The binder covers a mostly helical surface of the bacterial ribonuclease VapC, where hydrophobic side chains and exposed backbone lie next to a pair of arginines. The structures and outcomes described here are all computed, with no measurements behind them.

Target: MRSFFDTNVLAYMFDRDAPAKRSRARELFQAEALAGRAIVSAQVLQEFYVIVTRKFARPLEEQAAAGVATGLASLPVIANDAALVCKGIARSRCMRLSFRDAMIIEAALSGGAKTLFTEDLQHDQVIDGMRLHNPFMT

Starting binder, 69 residues: MSSEEIIEFLEFLRRILAQLAILFEMFMADNPDMDEDTRRYVRRRIRLIRAMLAGLDKLLEEAEEEEKR

Backbone model:
């Protein structure tokens, strides 16, 4: 029973300007990763590095961000190959989602995730047997 | 202990070590003003943990090959 982490959820673990979300993201990630359920994709790792080095008000130094990304790469990482891209294109058109969001969904499904942790998609929607869950929703 | 049990144990140990490396990275991120000696010490610990993870990956590969024969 795998859980896929969308980029923003992982990035909150290092956002000094959002301490409540940081604490929740860390608790959730540590529990899922220790249980052997946590997965990500190559796209998530790419976006994570950009967010924590360039988008935060108080960004991480590049060496620190690279270290974290290396640590995250020890998880199962879904590759974004051509077959996945084509599935993402079809899903984006079918569901009228941004291409980015469709690619995240397809990567999570490809990895066998039953839960997608994300802030940016509709909470509790079910797509092909996978539940989309915003862990910050009260 | 069966080959399947050994593989499961090594995978669990691998998850523990991977989490420990990330915890050290979180400590670094929470303390951007730490002195250079402390930062260097923590980086050495992370490198050690990563070397242990590489060793576990090799052991897992060997155990899986023996399982297949």

The binder's first helix supplies most of the interface. Its I22 and M26 lie against the target's F29 and F14, respectively, and its D30 forms salt bridges with target R22 and R26. The second helix adds R43 and R50. Each variant is made from, and compared with, the best design so far, called the template.

Relative to the starting template, R50->Y is predicted to disfavor complex formation. On the binder's second helix, the arginine hydrogen-bonds to the backbone of target G67 and rests on T70. Tyrosine keeps both contacts and also packs against G71, bonding to its backbone, so the contacts do not explain the setback.

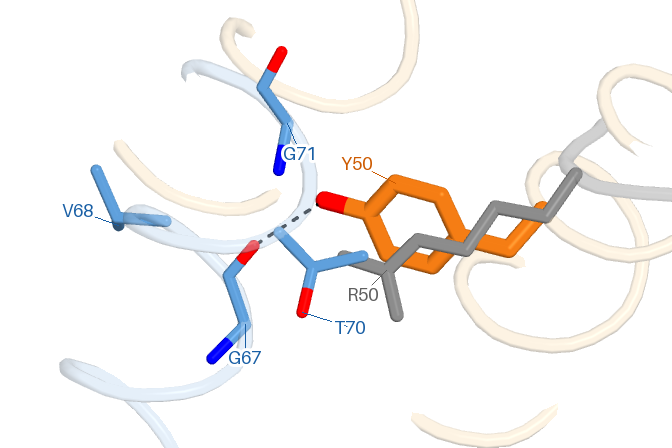
R50->Y beside target G67, T70 and G71, with the old side chain gray, the new one orange and target residues blue. Only one of the repeated predictions is pictured each time, with dashes for its possible hydrogen bonds; the discussion ignores those that don't recur across predictions.

As for R50->F, the binder is expected to bind about as well as before. The ring lies across target G67, T70 and G71 without a hydrogen bond. Packing may make up for the lost bond, or the bond may be worth little. R50 stays.

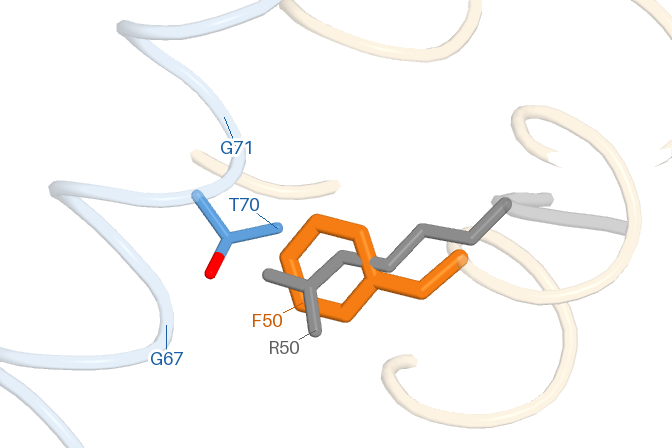
R50->F with target G67, T70 and G71.

Incorporating Q19->V should boost affinity, by prediction. Glutamine, on the first helix, rests on target A33, while valine also reaches L34. Nearby, binder I22 picks up target L72 and L75, and binder L23 meets target Q30. A compact nonpolar group probably suits this alanine and leucine surface better than an amide does. V19 enters the template.

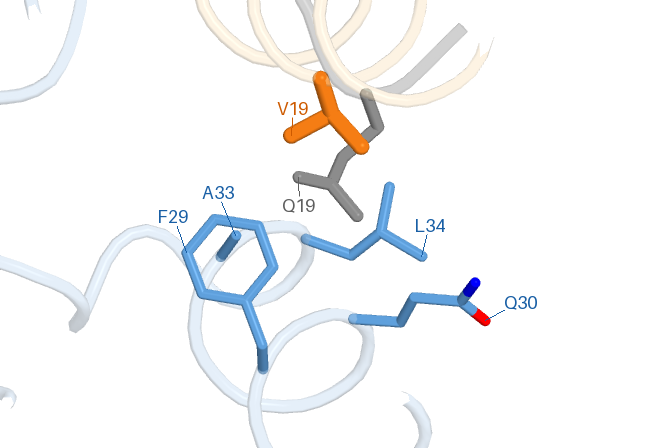
Q19->V among target F29, Q30, A33 and L34.

A18->I + I22->F + M26->F, all in the first helix, strengthens modeled binding. I18 rests on target S74, which alanine only grazed. F22 keeps target F29, G71 and L72 but gives up L75, and F26 adds target M13 and Q30 to the methionine's contacts with F14 and R26. Larger hydrophobic side chains plausibly fill this surface better, although binder L23, E25 and A29 lose some packing. No mutation can be credited alone, and all three are carried forward.

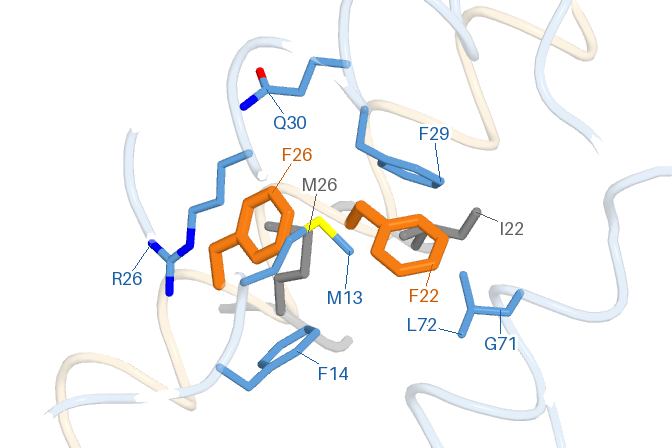
I22->F and M26->F against target M13, F14, R26, F29, G71 and L72.

When R14->A + F22->Y + R50->K is modeled, the complex is greatly destabilized. A14 loses the arginine's hydrogen bond to the backbone of target S74, and K50 still bonds to target G67 but leaves T70. Y22 keeps the ring's packing, reaches target F14 and bonds to the backbone of V68 and L72. Burying a hydroxyl there may be costly, but that cannot be separated from the loss of the arginines.

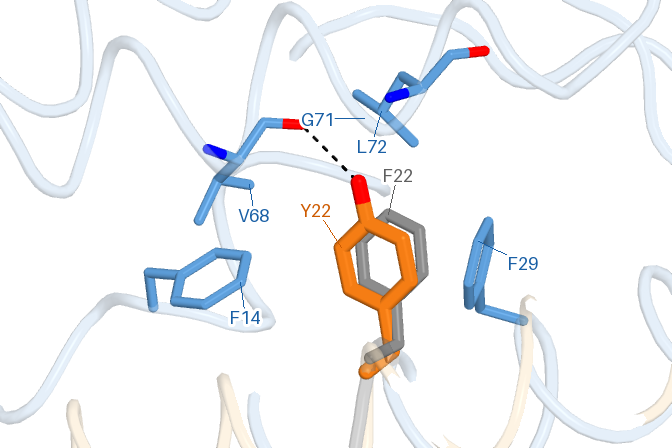
F22->Y with target F14, F29, V68, G71 and L72.

Against the same template, A29->N is predicted to strongly disfavor the complex. The binder's alanine sits against target F14, and a larger, polar group may be hard to fit there. The variant has no reliable bound arrangement from which to check this.

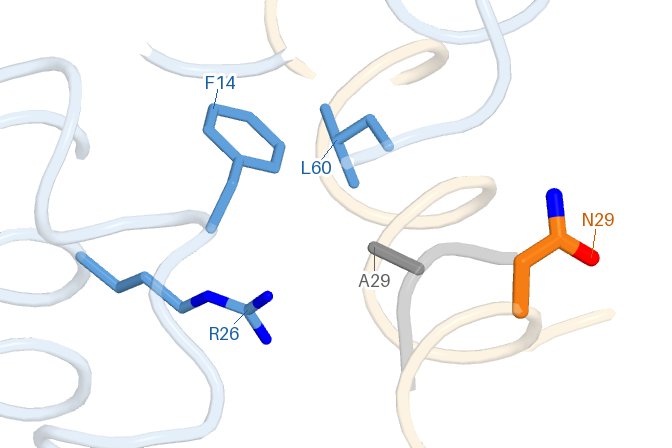
A29->N near target F14, R26 and L60.

With R50->D, the binder ends up with much the same predicted affinity. Aspartate gives up the hydrogen bond to target G67 and only brushes T70, while binder F22 gains target V68. That even a charge reversal is tolerated suggests the arginine's contacts are dispensable, though the template keeps it.

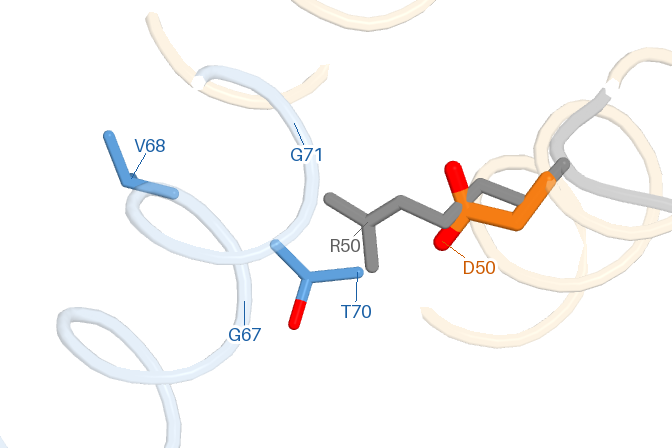
R50->D near target G67, V68, T70 and G71.

Introducing R14->Y + F26->R + R43->E sharply reduces predicted affinity. In the template, binder R14 and R43 hydrogen-bond to target S74 and Q63, and F26 covers target M13, F14, R26 and Q30. The variant cannot be placed with any certainty. Swapping that ring for a positive charge beside the target's arginines is a plausible cause, but the other mutations may contribute.

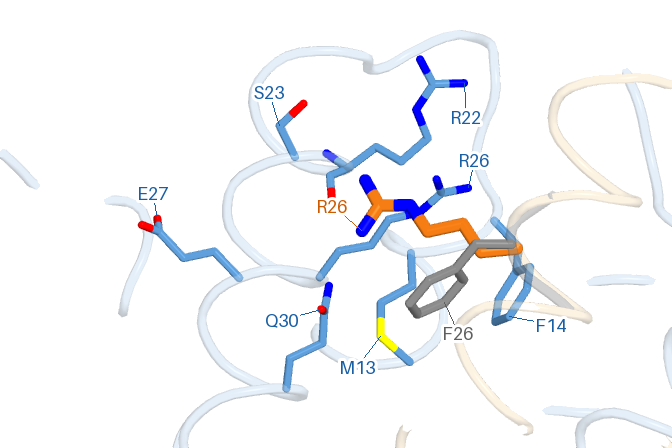
F26->R laid onto the template's pose, near target M13, F14, R22 and R26.

E25->H, in the first helix, strengthens computed binding. Glutamate touches target V68, whereas histidine spans F14, G67 and V68, and binder F22 now reaches V68 too. A flat, largely neutral ring probably lies on this nonpolar patch more comfortably than a carboxylate. H25 joins the template.

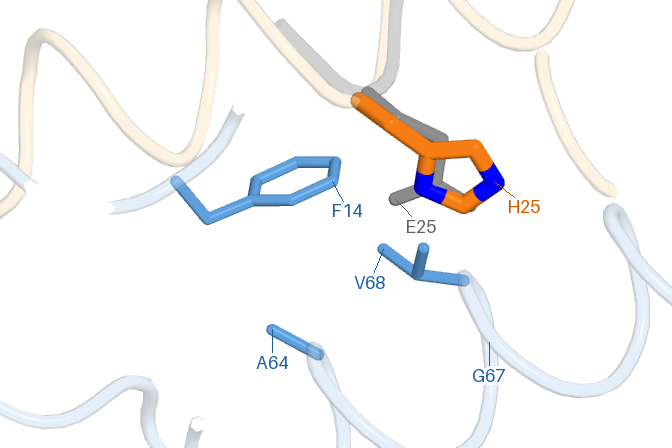
E25->H against target F14, A64, G67 and V68.

When A29->N is modeled on this new template, the complex is essentially unaffected. Asparagine keeps the packing on target F14 and hydrogen-bonds to its backbone and to target R22 and R26, while binder R43 gains a salt bridge to target E61. The two templates differ only at position 25, so tolerance for asparagine seems to depend on that neighbor, one helical turn away. Its new bonds bring no clear gain, and A29 stays.

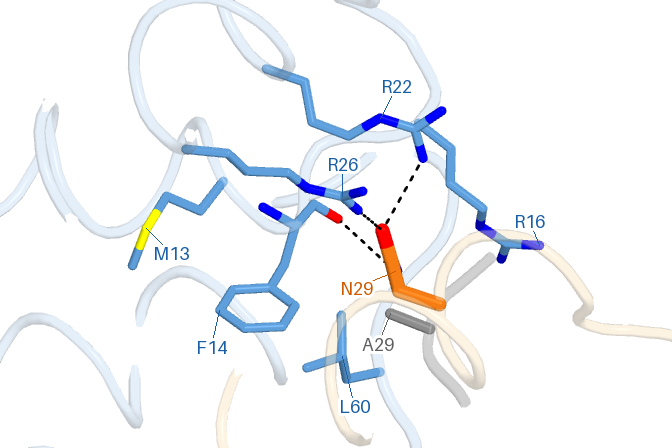
A29->N with target M13, F14, R16, R22 and R26.

Compared with the template, L23->M + F26->L + L53->Y seems to strongly disfavor complex formation in the model. M23, like the leucine, hardly reaches target Q30, and Y53 gains packing and a hydrogen bond at target S74. L26, however, loses target M13 and Q30, and binder H25 comes off target F14. Thinner coverage around position 26 is a likely cause, though it is not isolated.

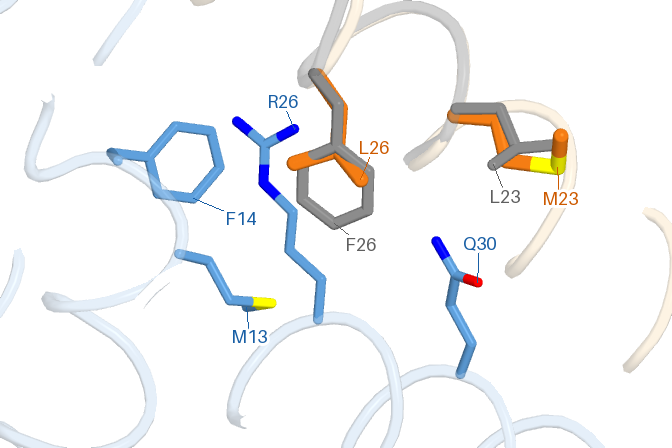
F26->L and L23->M beside target M13, F14, R26 and Q30.

As for R43->W, predicted binding is about what it was. On the second helix, tryptophan spreads over target Q63, A64 and G67, where arginine only skims Q63. Binder H25 loses target F14, which may offset the added packing. R43 is retained.

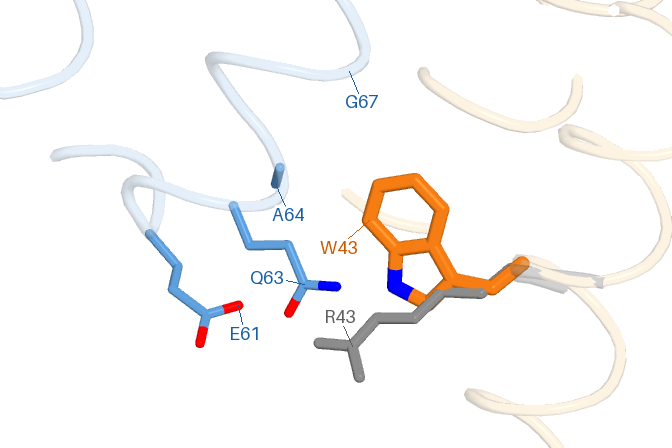
R43->W near target E61, Q63, A64 and G67.

Incorporating F22->I + H25->F + F26->M is expected to reduce affinity. I22 loses target V68 and G71, F25 loses target F14, and M26 loses target Q30, which binder L23 picks up. Restoring the starting residues at 22 and 26 gives a result consistent with aromatic rings fitting better there, but the change at 25 may share the responsibility.

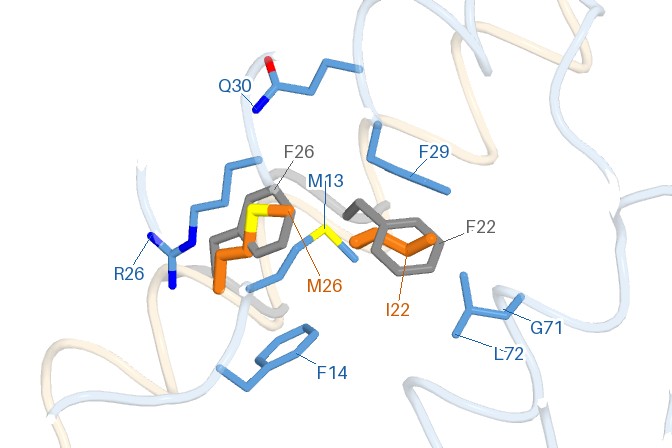
F22->I and F26->M against target M13, F14, R26, F29, G71 and L72.

F24->L, in the first helix, leaves predicted binding as is. Neither side chain makes a lasting contact with the target, so little effect is to be expected. F24 stays.

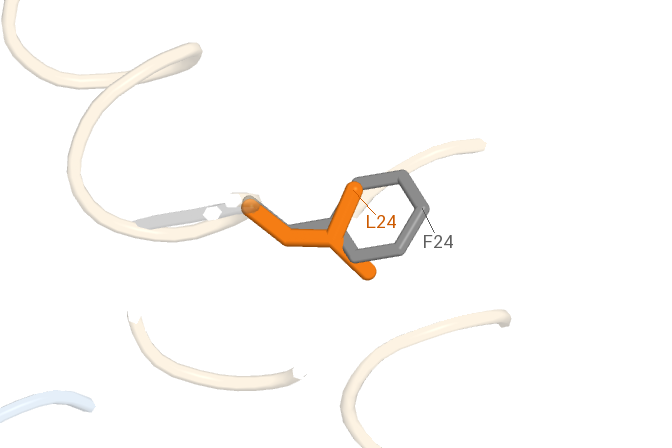
F24->L, with no target residue close enough to be drawn.

When F22->R is modeled, the complex is severely destabilized, and no dependable binding mode emerges. The phenylalanine sits among target F29, V68, G71 and L72. None of these offers a countercharge, so burying an arginine there is probably expensive.

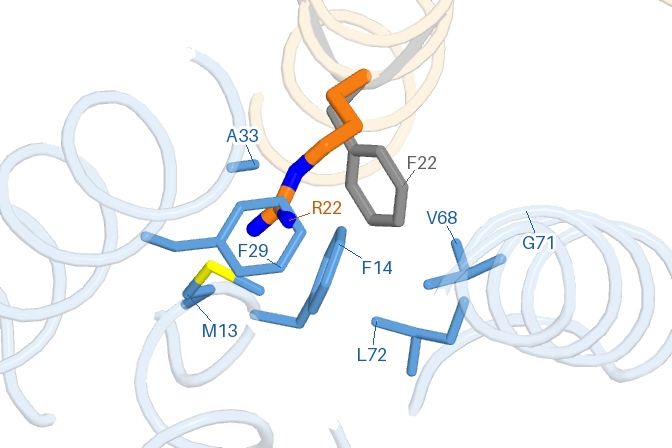
F22->R laid onto the template's pose, among target F29, V68, G71 and L72.

Relative to the template, R14->K appears to leave modeled complex formation unchanged. Lysine loses the hydrogen bond to target S74 and barely reaches that residue. Meanwhile binder I18 gains target L75, and binder R43 engages target E61 and Q63. The bond is either minor or compensated, and R14 is kept.

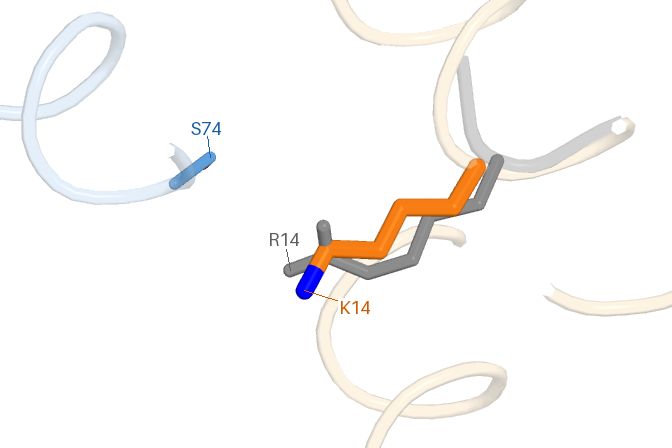
R14->K beside target S74.

The best design overall carries A18->I + Q19->V + I22->F + E25->H + M26->F. It is predicted to bind far better than the starting binder, with a confidently modeled interface.

Final binder: MSSEEIIEFLEFLRRILIVLAFLFHFFMADNPDMDEDTRRYVRRRIRLIRAMLAGLDKLLEEAEEEEKR

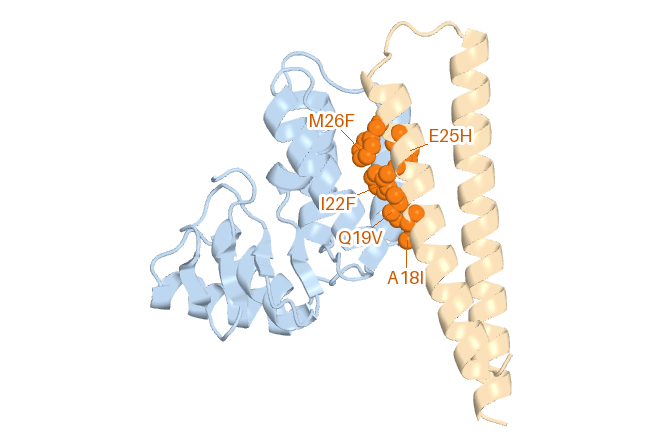
The final complex, with the target pale blue, the binder pale orange and side chains that differ from the start as orange spheres.

For this target, the predictions favor a close-fitting, largely nonpolar face on the binder's first helix. Valine at 19 suits target A33 and L34, and histidine at 25 suits target F14, G67 and V68. Phenylalanines at 22 and 26 cover the surfaces around target F29 and F14, with I18 on target S74, although these three are supported mainly as a group. Binder D30, paired with target R22 and R26, and binder R15, bonded to the backbone of target L34, persist but are never varied.

The predictions argue against arginine at 22 and, less directly, against tyrosine there or arginine or leucine at 26. Alanine is the safer choice at 29. Positions 14, 24, 43 and 50 each accept some substitution without gain, though tyrosine at 50 is disfavored. Extra hydrogen bonds bring no improvement in these variants, and the predicted gains come with better packing along the first helix.